Scientist: The target is a stress-response A/B barrel domain-containing protein from Dikarya: MSILHIVMFQFKPSISTTQIHNICTNMLSLSQKCLHPESQQPYVKSYGGGKDTSPEGLQGGLTHAFISEFQSEEDRTYYLQRDPAHLAFVASLDGVVEQVRVMDFESGKF

The starting binder is a nanobody: QVQLVESGGGLVQVGGSLRLSCVVSGSEYSYTTMGWYRQAPGKRREMVADILYDGDADYAGSVKGRFTISRDNAKKTSYLQMNNVKPEDTGVYYCRLKGYLSYWGQGTQVTVSS

The predicted pose of the binder on its target:
């Protein structure tokens, strides 16, 4: 069973384009920096991320999106609760984010 | 909507003990780091202690060995046990939920008297 994990951000107006680029690069790097506690191997797959280009106007102010995948609920739990690379990344966003949306799903389950 | 409510503040004598509590409601931010901060009159708000979901804690040097942070994830509650308090511990104590967004409580006053 795999879980798709979507995170979307809007950054505060005071945050520069360069800083946003660095944050996005750091978010993408988690796929390599997050290591499984038993195997010490990467366990979070990234499908990339980037700045919104949708012309439909339905973003609700969100500007950047990222897609990751966990192979199990146990991997997701470790990522959220204990993974030091992930927790350090979250801490680095203090005062940076205006809005966030997170959705998790299993493909084809409605 | 996320709300953080502190309790347990008040007057305590030098060398005494006090236990602060912070209850989180409205959000499932139970996976995030919880923290306690304080602000003395005329000073910036400073970190006192942080605790990860699994119980790993970190402390400001000025409180190590005297304060203990803990959490009860089932109750979405953080505790700050303040022992051997000193006059410099006087201030407003704020709890914080540290995630992609940070949420703050309204604060609880702690006053250390001789």
């Amino acid at each position: 069973m795999s879980i798709l994990h979507i995170v979307m951000f809007q950054f505060k107006p005071s945050i520069s384009t360069t800083q946003i680029h660095n944050i996005c690069t750091n978010m993408l790097s988690l796929s390599q920096k997050c290591l499984h506690p038993e195997s010490q191997q990467p366990y979070v797959k990234s499908y990339g991320g980037g700045k919104d280009t949708s012309p439909e106007g339905l973003q609700g102010g969100l500007t950047h999106a990222f897609i990751s995948e966990f192979q199990s609920e146990e991997d997701r739990t470790y990522y959220l609760q204990r993974d030091p690379a992930h927790l350090a990344f979250v801490a680095s966003l203090d005062g940076v984010v205006e809005q966030v949306r997170v959705m998790d799903f299993e493909s084809g389950k409605f | 909507q996320v709300q953080l409510v502190e309790s347990g503040g008040g007057l305590v004598q030098v060398g005494g003990s006090l236990r602060l509590s912070c209850v989180v409601s409205g959000s499932e931010y139970s996976y995030t780091t919880m923290g306690w901060y304080r602000q003395a009159p005329g000073k910036r708000r400073e970190m006192v202690a942080d605790i990860l979901y699994d119980g790993d804690a970190d402390y400001a040097g000025s409180v190590k060995g005297r304060f203990t942070i803990s959490r009860d994830n089932a109750k979405k509650t953080s505790y700050l046990q303040m022992n051997n308090v000193k006059p410099e511990d006087t201030g407003v104590y704020y709890c914080r939920l540290k995630g992609y967004l940070s949420y703050w409580g309204q604060g609880t006053q702690v006053t250390v008297s001789s």

How does it sit, numbering each chain sequentially?

Colleague: Every structure and binding effect here comes from computation, not experiment. The binder's CDR1 and CDR2 loops lie against helical target residues Leu80, Gln81, Arg82 and Leu87. In CDR3, Tyr100 and Leu101 cover a hydrophobic patch spanning strands, helix and loop, while Arg96 and Ser102 meet target Asp94.

Scientist: Take D54H+Y100W. Asp54 forms a salt bridge with target Arg82, and Tyr100 contacts target Val7, Phe9, Val90, Leu93 and Val100. Would this mutant be preferred?

Colleague: No, the starting design is predicted to bind better and remains the incumbent. The mutant has no reliable pose, so neither mutation can be singled out.

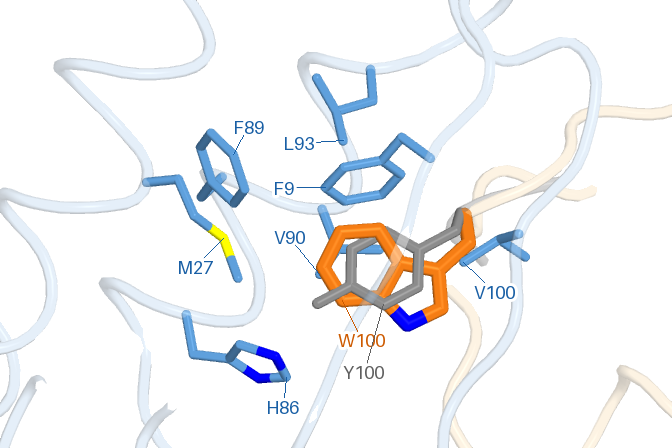
Y100W near target Phe9, Val90 and Leu93, with the old side chain gray, the new one orange and target residues blue. These views use one predicted model apiece and draw its polar contacts as dashes; some don't hold up in repeat predictions, and the text doesn't count them.

Scientist: Evaluate Y53R+R96N. Tyr53 rests on target Gln81, and Arg96 pairs with target Asp94.

Colleague: It probably underperforms the incumbent by a wide margin. Its placement is uncertain, but neutral asparagine cannot keep the salt bridge, which may contribute.

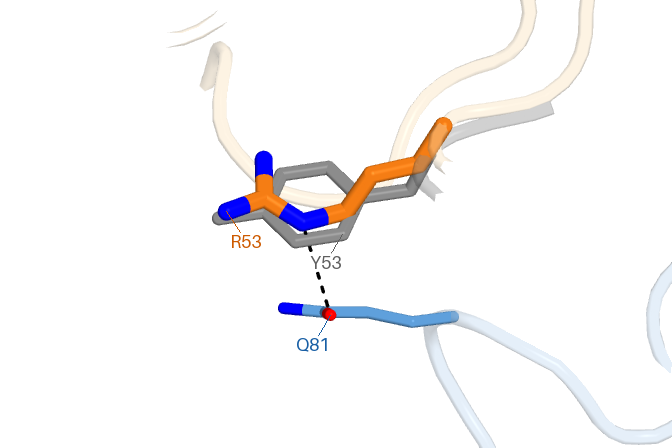
Y53R beside target Gln81.

Scientist: Which way does affinity move with Y53P+D54H? Those positions touch target Gln81 and Arg82, respectively.

Colleague: Sharply upward in the prediction, making this the incumbent. Pro53 contacts target Gln81 and Leu87. His54 gives up the salt bridge but stays against target Arg82 and hydrogen-bonds to the Gln81 backbone. The binder's Ser30 backbone also gains a hydrogen bond to that glutamine, while Ser102 loses its bond to target Asp94. Proline restricts the backbone and may hold CDR2 in a shape that fits the helix, though the credit belongs to the pair.

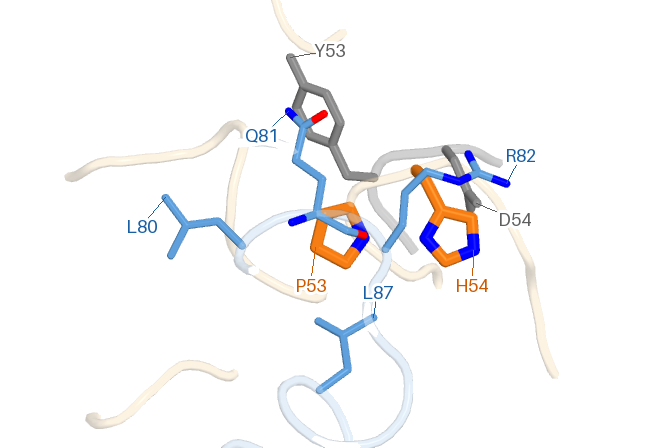
Y53P+D54H with target Leu80, Gln81, Arg82 and Leu87.

Scientist: Would Y31W+Y100W be preferred over this new incumbent? Tyr31 lies against target Leu80 and Gln81, and Tyr100 occupies the hydrophobic patch.

Colleague: No, the incumbent is predicted to bind far better. Trp31 adds target Thr77, and Trp100 reaches target Met27 and Phe89 but leaves Val7. The larger rings may touch more while fitting less comfortably.

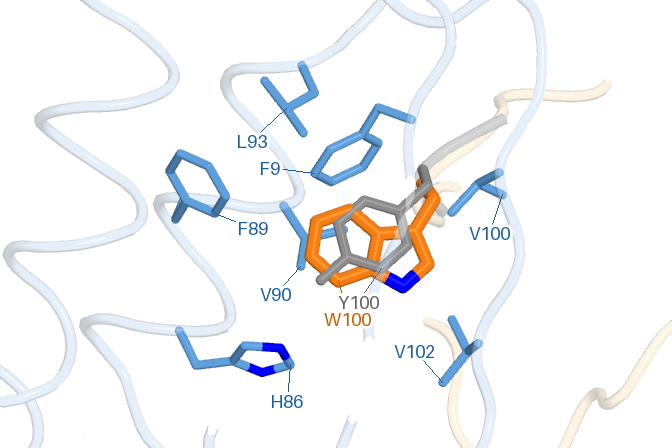
Y100W among target Phe9, Phe89, Val90 and Leu93.

Scientist: How does S30F+H54D compare? Both original residues hydrogen-bond to target Gln81.

Colleague: It probably falls far short, and no dependable pose emerges. Restoring a negative charge that could pair with target Arg82 seems insufficient, at least alongside a bulky Phe30.

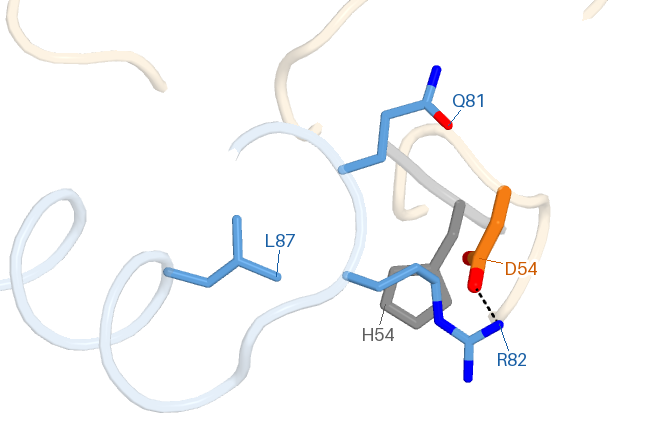
H54D near target Gln81, Arg82 and Leu87.

Scientist: Where does affinity go with Y31L+Y100F? These tyrosines cover target Leu80 and Gln81 and the hydrophobic patch.

Colleague: Predicted affinity drops steeply. The binding geometry is unresolved, so I cannot separate losing the ring at 31 from losing the hydroxyl at 100.

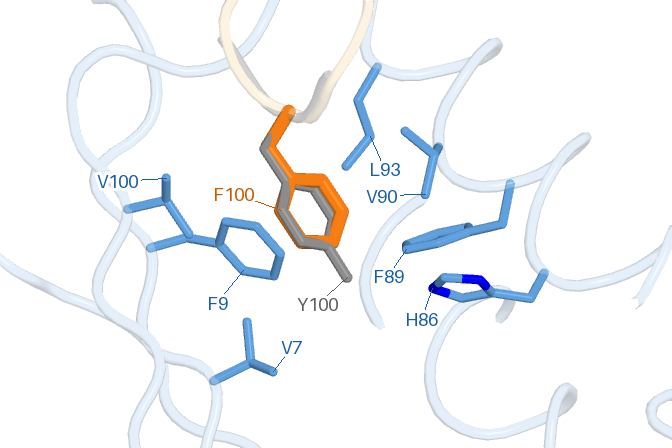
Y100F with target Val7, Phe9, Val90 and Leu93.

Scientist: Would S30G+H54F be favored? Ser30 bonds to target Gln81 through its own backbone, and His54 bonds to that glutamine's backbone.

Colleague: No, predicted binding strongly favors the incumbent. Gly30 makes no lasting contact, and Phe54 lies against target Gln81 and Arg82 without a hydrogen bond. Glycine may loosen CDR1, while phenylalanine lacks histidine's polar ring nitrogens.

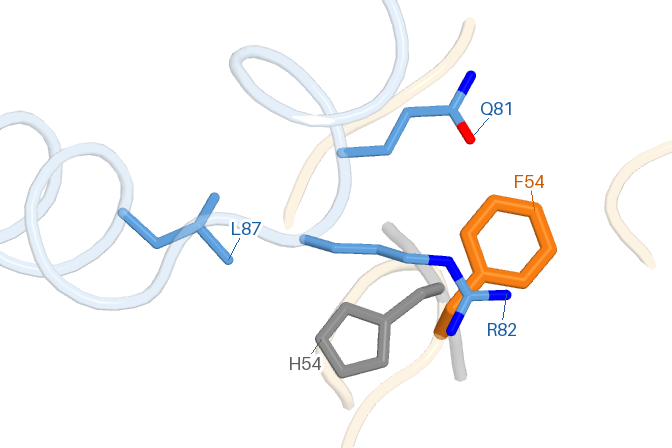
H54F beside target Gln81, Arg82 and Leu87.

Scientist: Assess H54N+L101I. His54 engages target Gln81 and Arg82, and Leu101 touches target Val97 and Val100.

Colleague: It probably does much worse. Asn54 stays against target Arg82 but bonds to Gln81 backbone to backbone, and Ile101 adds target Gln99. With so much retained, the contacts don't explain the drop.

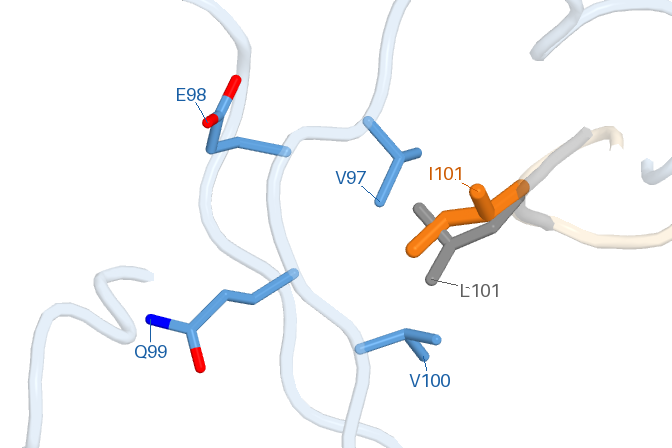
L101I alongside target Val97, Glu98, Gln99 and Val100.

Scientist: Which direction does K98Y+L101V take affinity? Lys98 grazes target Val90, and Leu101 covers target Val97 and Val100.

Colleague: Far downward, as modelled, with no trustworthy pose. Removing a positive charge or shortening a hydrophobic side chain could each matter.

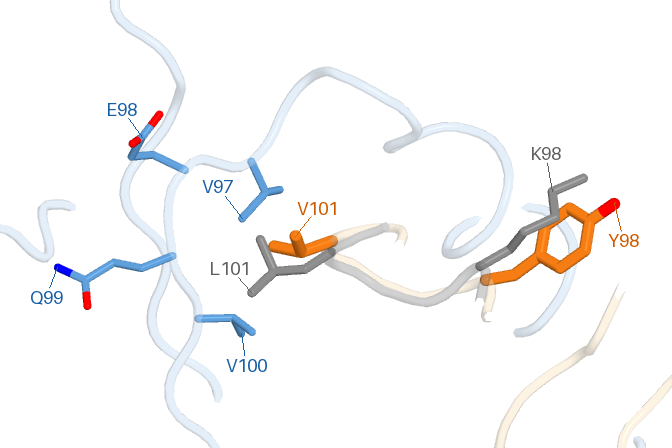
K98Y+L101V with target Val97, Glu98, Gln99 and Val100.

Scientist: Would G99A+Y100L beat the incumbent? Gly99 only brushes target Val90, while Tyr100 spans the hydrophobic patch.

Colleague: No, it is expected to bind much less well. Ala99 still only brushes that valine. Leu100 keeps just target Phe9 and Val100, and the binder's Leu101 loses target Val100. Leucine is probably too short to bridge strands and helix as tyrosine does.

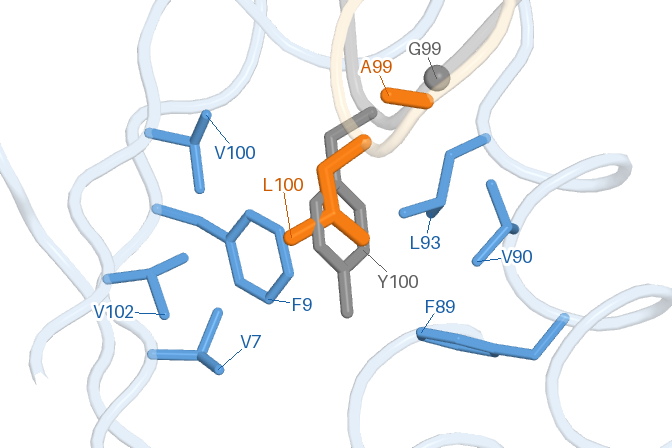
G99A+Y100L near target Val7, Phe9, Val90 and Val100.

Scientist: Evaluate S30G+H54E, which replaces both hydrogen-bond partners of target Gln81.

Colleague: It probably trails the incumbent badly. No clear pose explains why, though glutamate, like aspartate earlier, brings no evident rescue through target Arg82.

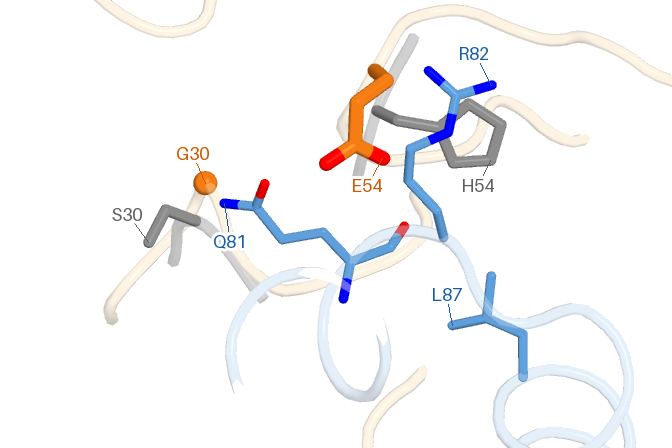
S30G+H54E with target Gln81, Arg82 and Leu87.

Scientist: How does affinity respond to Y31S+R96V? Tyr31 contacts target Leu80 and Gln81, and Arg96 pairs with target Asp94.

Colleague: It is predicted to fall a long way. The mutant cannot be placed reliably, but giving up both an aromatic surface and a salt bridge is a plausible cause.

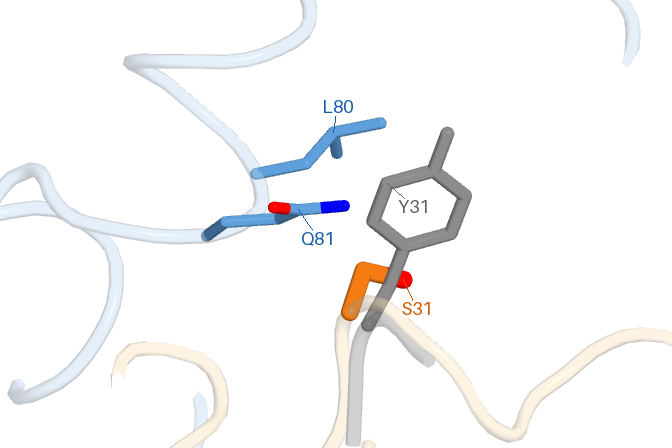
Y31S beside target Leu80 and Gln81.

Scientist: Would R96K+L101R be preferred? Arg96 holds that salt bridge, and Leu101 sits on target Val97 and Val100.

Colleague: No, the incumbent's computed binding is far better. Lys96 keeps the bridge, while Arg101 trades the valine contacts for a hydrogen bond to the target's Glu98 backbone. Tyr100 and Ser102 gain hydrogen bonds to target His86 and Asp94, respectively. Those polar gains probably cannot repay the lost hydrophobic packing.

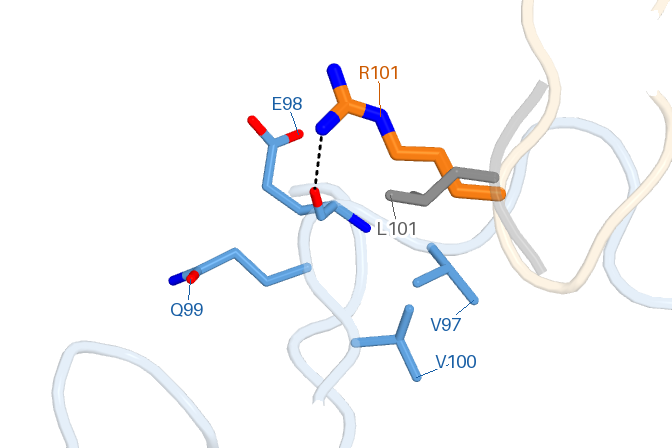
L101R near target Val97, Glu98 and Val100.

Scientist: How does P53Y+H54E measure up? Pro53 meets target Gln81 and Leu87, and His54 meets target Gln81 and Arg82.

Colleague: It probably performs far worse. There is no settled pose, but the result fits the idea that the proline and histidine pair suits this helical surface.

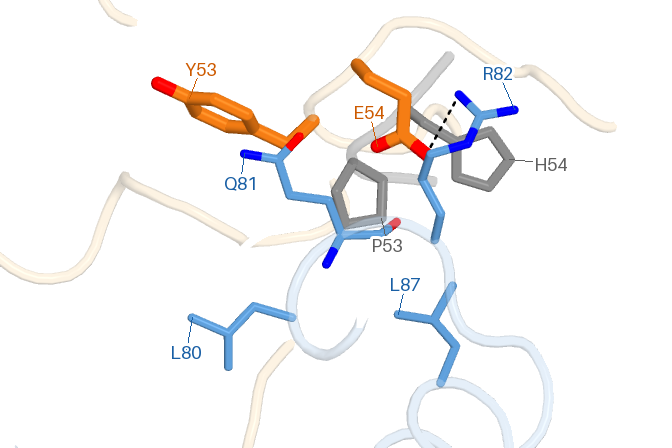
P53Y+H54E with target Leu80, Gln81, Arg82 and Leu87.

Scientist: Which way does affinity shift with L52W+G99N? Leu52 now hardly reaches target Leu87, and Gly99 skims target Val90.

Colleague: Steeply downward, by prediction, and the contacts are too uncertain to read. Positions that scarcely touch the target may still have little room or help shape a loop.

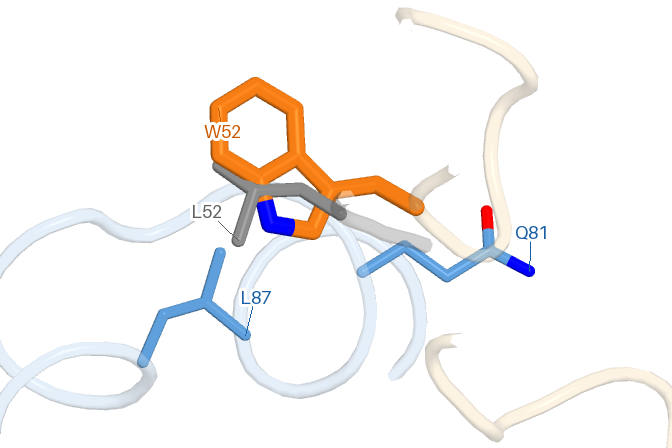
L52W beside target Gln81 and Leu87.

Scientist: Would S30K+L101I be favored? Ser30's backbone bonds to target Gln81, and Leu101 contacts target Val97 and Val100.

Colleague: No, neither design is predicted to bind better, so the incumbent stays. Lys30 preserves the backbone bond, and Ile101 keeps both valines while adding target Gln99. Isoleucine thus looks tolerable, suggesting that H54N drove the earlier H54N+L101I loss.

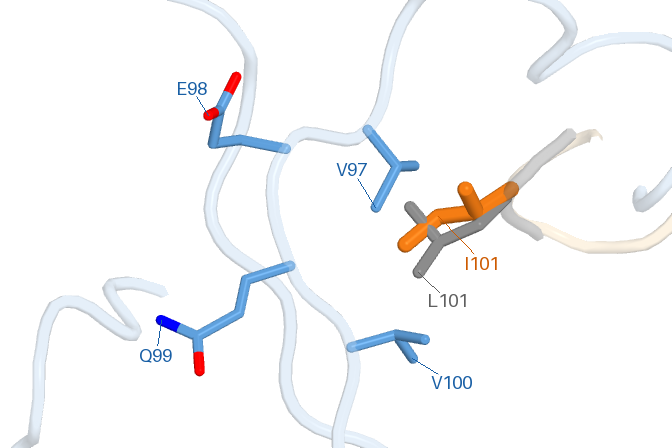
L101I with target Val97, Gln99 and Val100.

Scientist: Assess Y31V+Y100F. Tyr31 leans on target Leu80 and Gln81, and Tyr100 on the hydrophobic patch.

Colleague: It probably underperforms heavily, and lacks a convincing pose. This echoes Y31L+Y100F, but both mutants change both tyrosines, so the cause stays open.

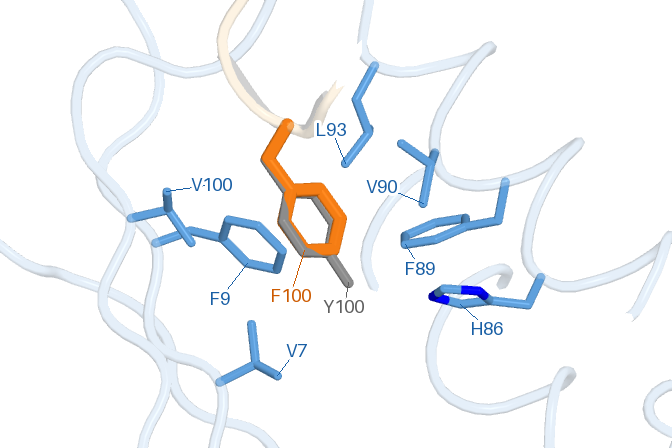
Y100F among target Phe9, His86, Phe89 and Val90.

Scientist: Where does P53R+Y100N send affinity? Pro53 touches target Gln81 and Leu87, and Tyr100 fills the hydrophobic patch.

Colleague: Far lower, in the model. No firm placement emerges, though a small polar asparagine seems ill suited to that patch, and arginine removes proline's backbone restraint.

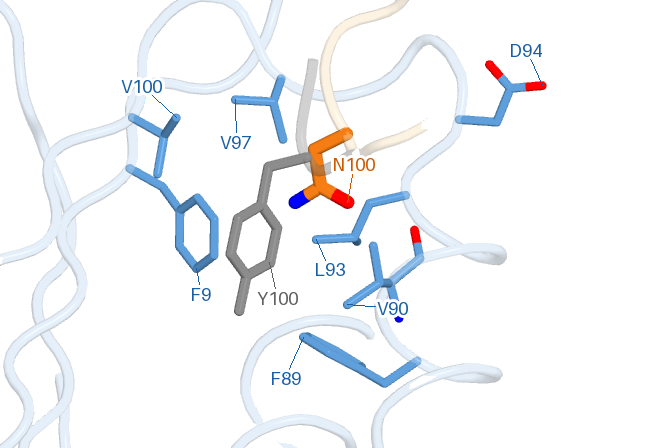
Y100N, overlaid on the incumbent's pose, near target Phe9, Val90, Leu93 and Val100.

Scientist: Would R96K+K98R be preferred? Arg96 pairs with target Asp94, and Lys98 just grazes target Val90.

Colleague: Yes, it is predicted to bind better and becomes the incumbent. Lys96 keeps the salt bridge, Arg98 settles against target Ala91 and Asp94, and Ser102 regains its hydrogen bond to that aspartate, as in the other Lys96 mutant. Lysine may leave room for the serine, while arginine's broad end adds packing, but neither mutation appears alone.

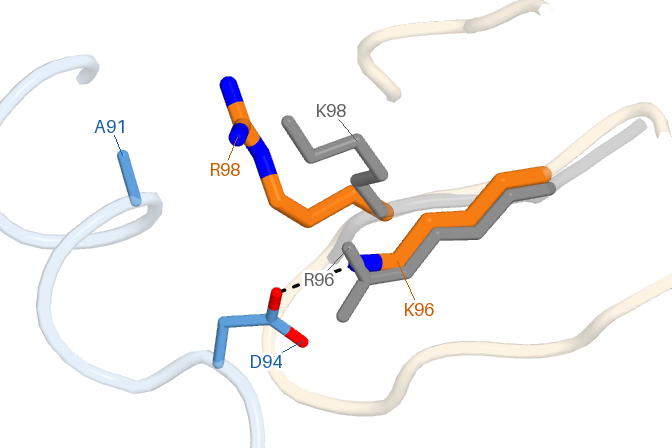
R96K+K98R beside target Ala91 and Asp94.

Scientist: Which design is best overall?

Colleague: The one carrying Y53P+D54H+R96K+K98R. It is predicted to bind far better than the start, with moderate confidence in its modelled interface: QVQLVESGGGLVQVGGSLRLSCVVSGSEYSYTTMGWYRQAPGKRREMVADILPHGDADYAGSVKGRFTISRDNAKKTSYLQMNNVKPEDTGVYYCKLRGYLSYWGQGTQVTVSS

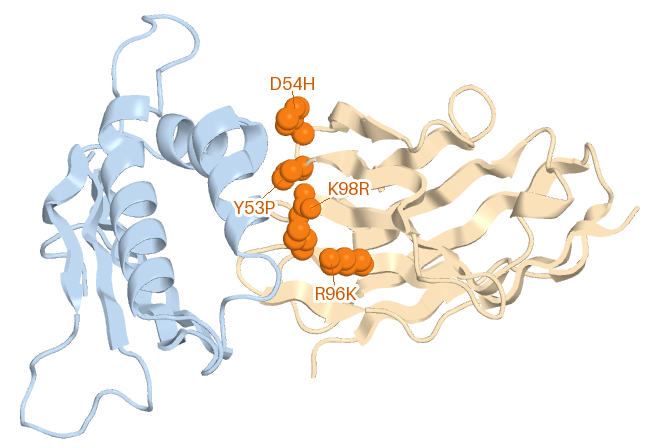
The final complex, with the target pale blue, the binder pale orange and side chains that differ from the start as orange spheres.

Scientist: So what does this target want from a binder?

Colleague: The predictions favor three contact areas, though paired mutations make individual preferences inferences. At the target's helical Leu80, Gln81, Arg82 and Leu87, they favor binder Tyr31 for aromatic packing, Pro53 for a compact, restrained loop, and His54 for a ring that also hydrogen-bonds. Binder position 30 works through its backbone and appears to accept serine or lysine.

On the hydrophobic patch, they favor binder Tyr100, which in the final design touches target Val7, Phe9, Phe89, Val90, Leu93 and Val100. Beside it, leucine or isoleucine at 101 covers target Val97 and Val100. Around target Asp94, they favor positive side chains, best as binder Lys96 and Arg98, supported by a hydrogen bond from Ser102.

They discourage replacing Tyr31 or Tyr100, even with larger rings, removing the charge at binder position 96, or adding one at 101. Mutants with glycine at 30, an acid in place of His54, or a side chain added at Gly99 also fare poorly. Extra contacts seem worthwhile only when the existing hydrophobic fit survives.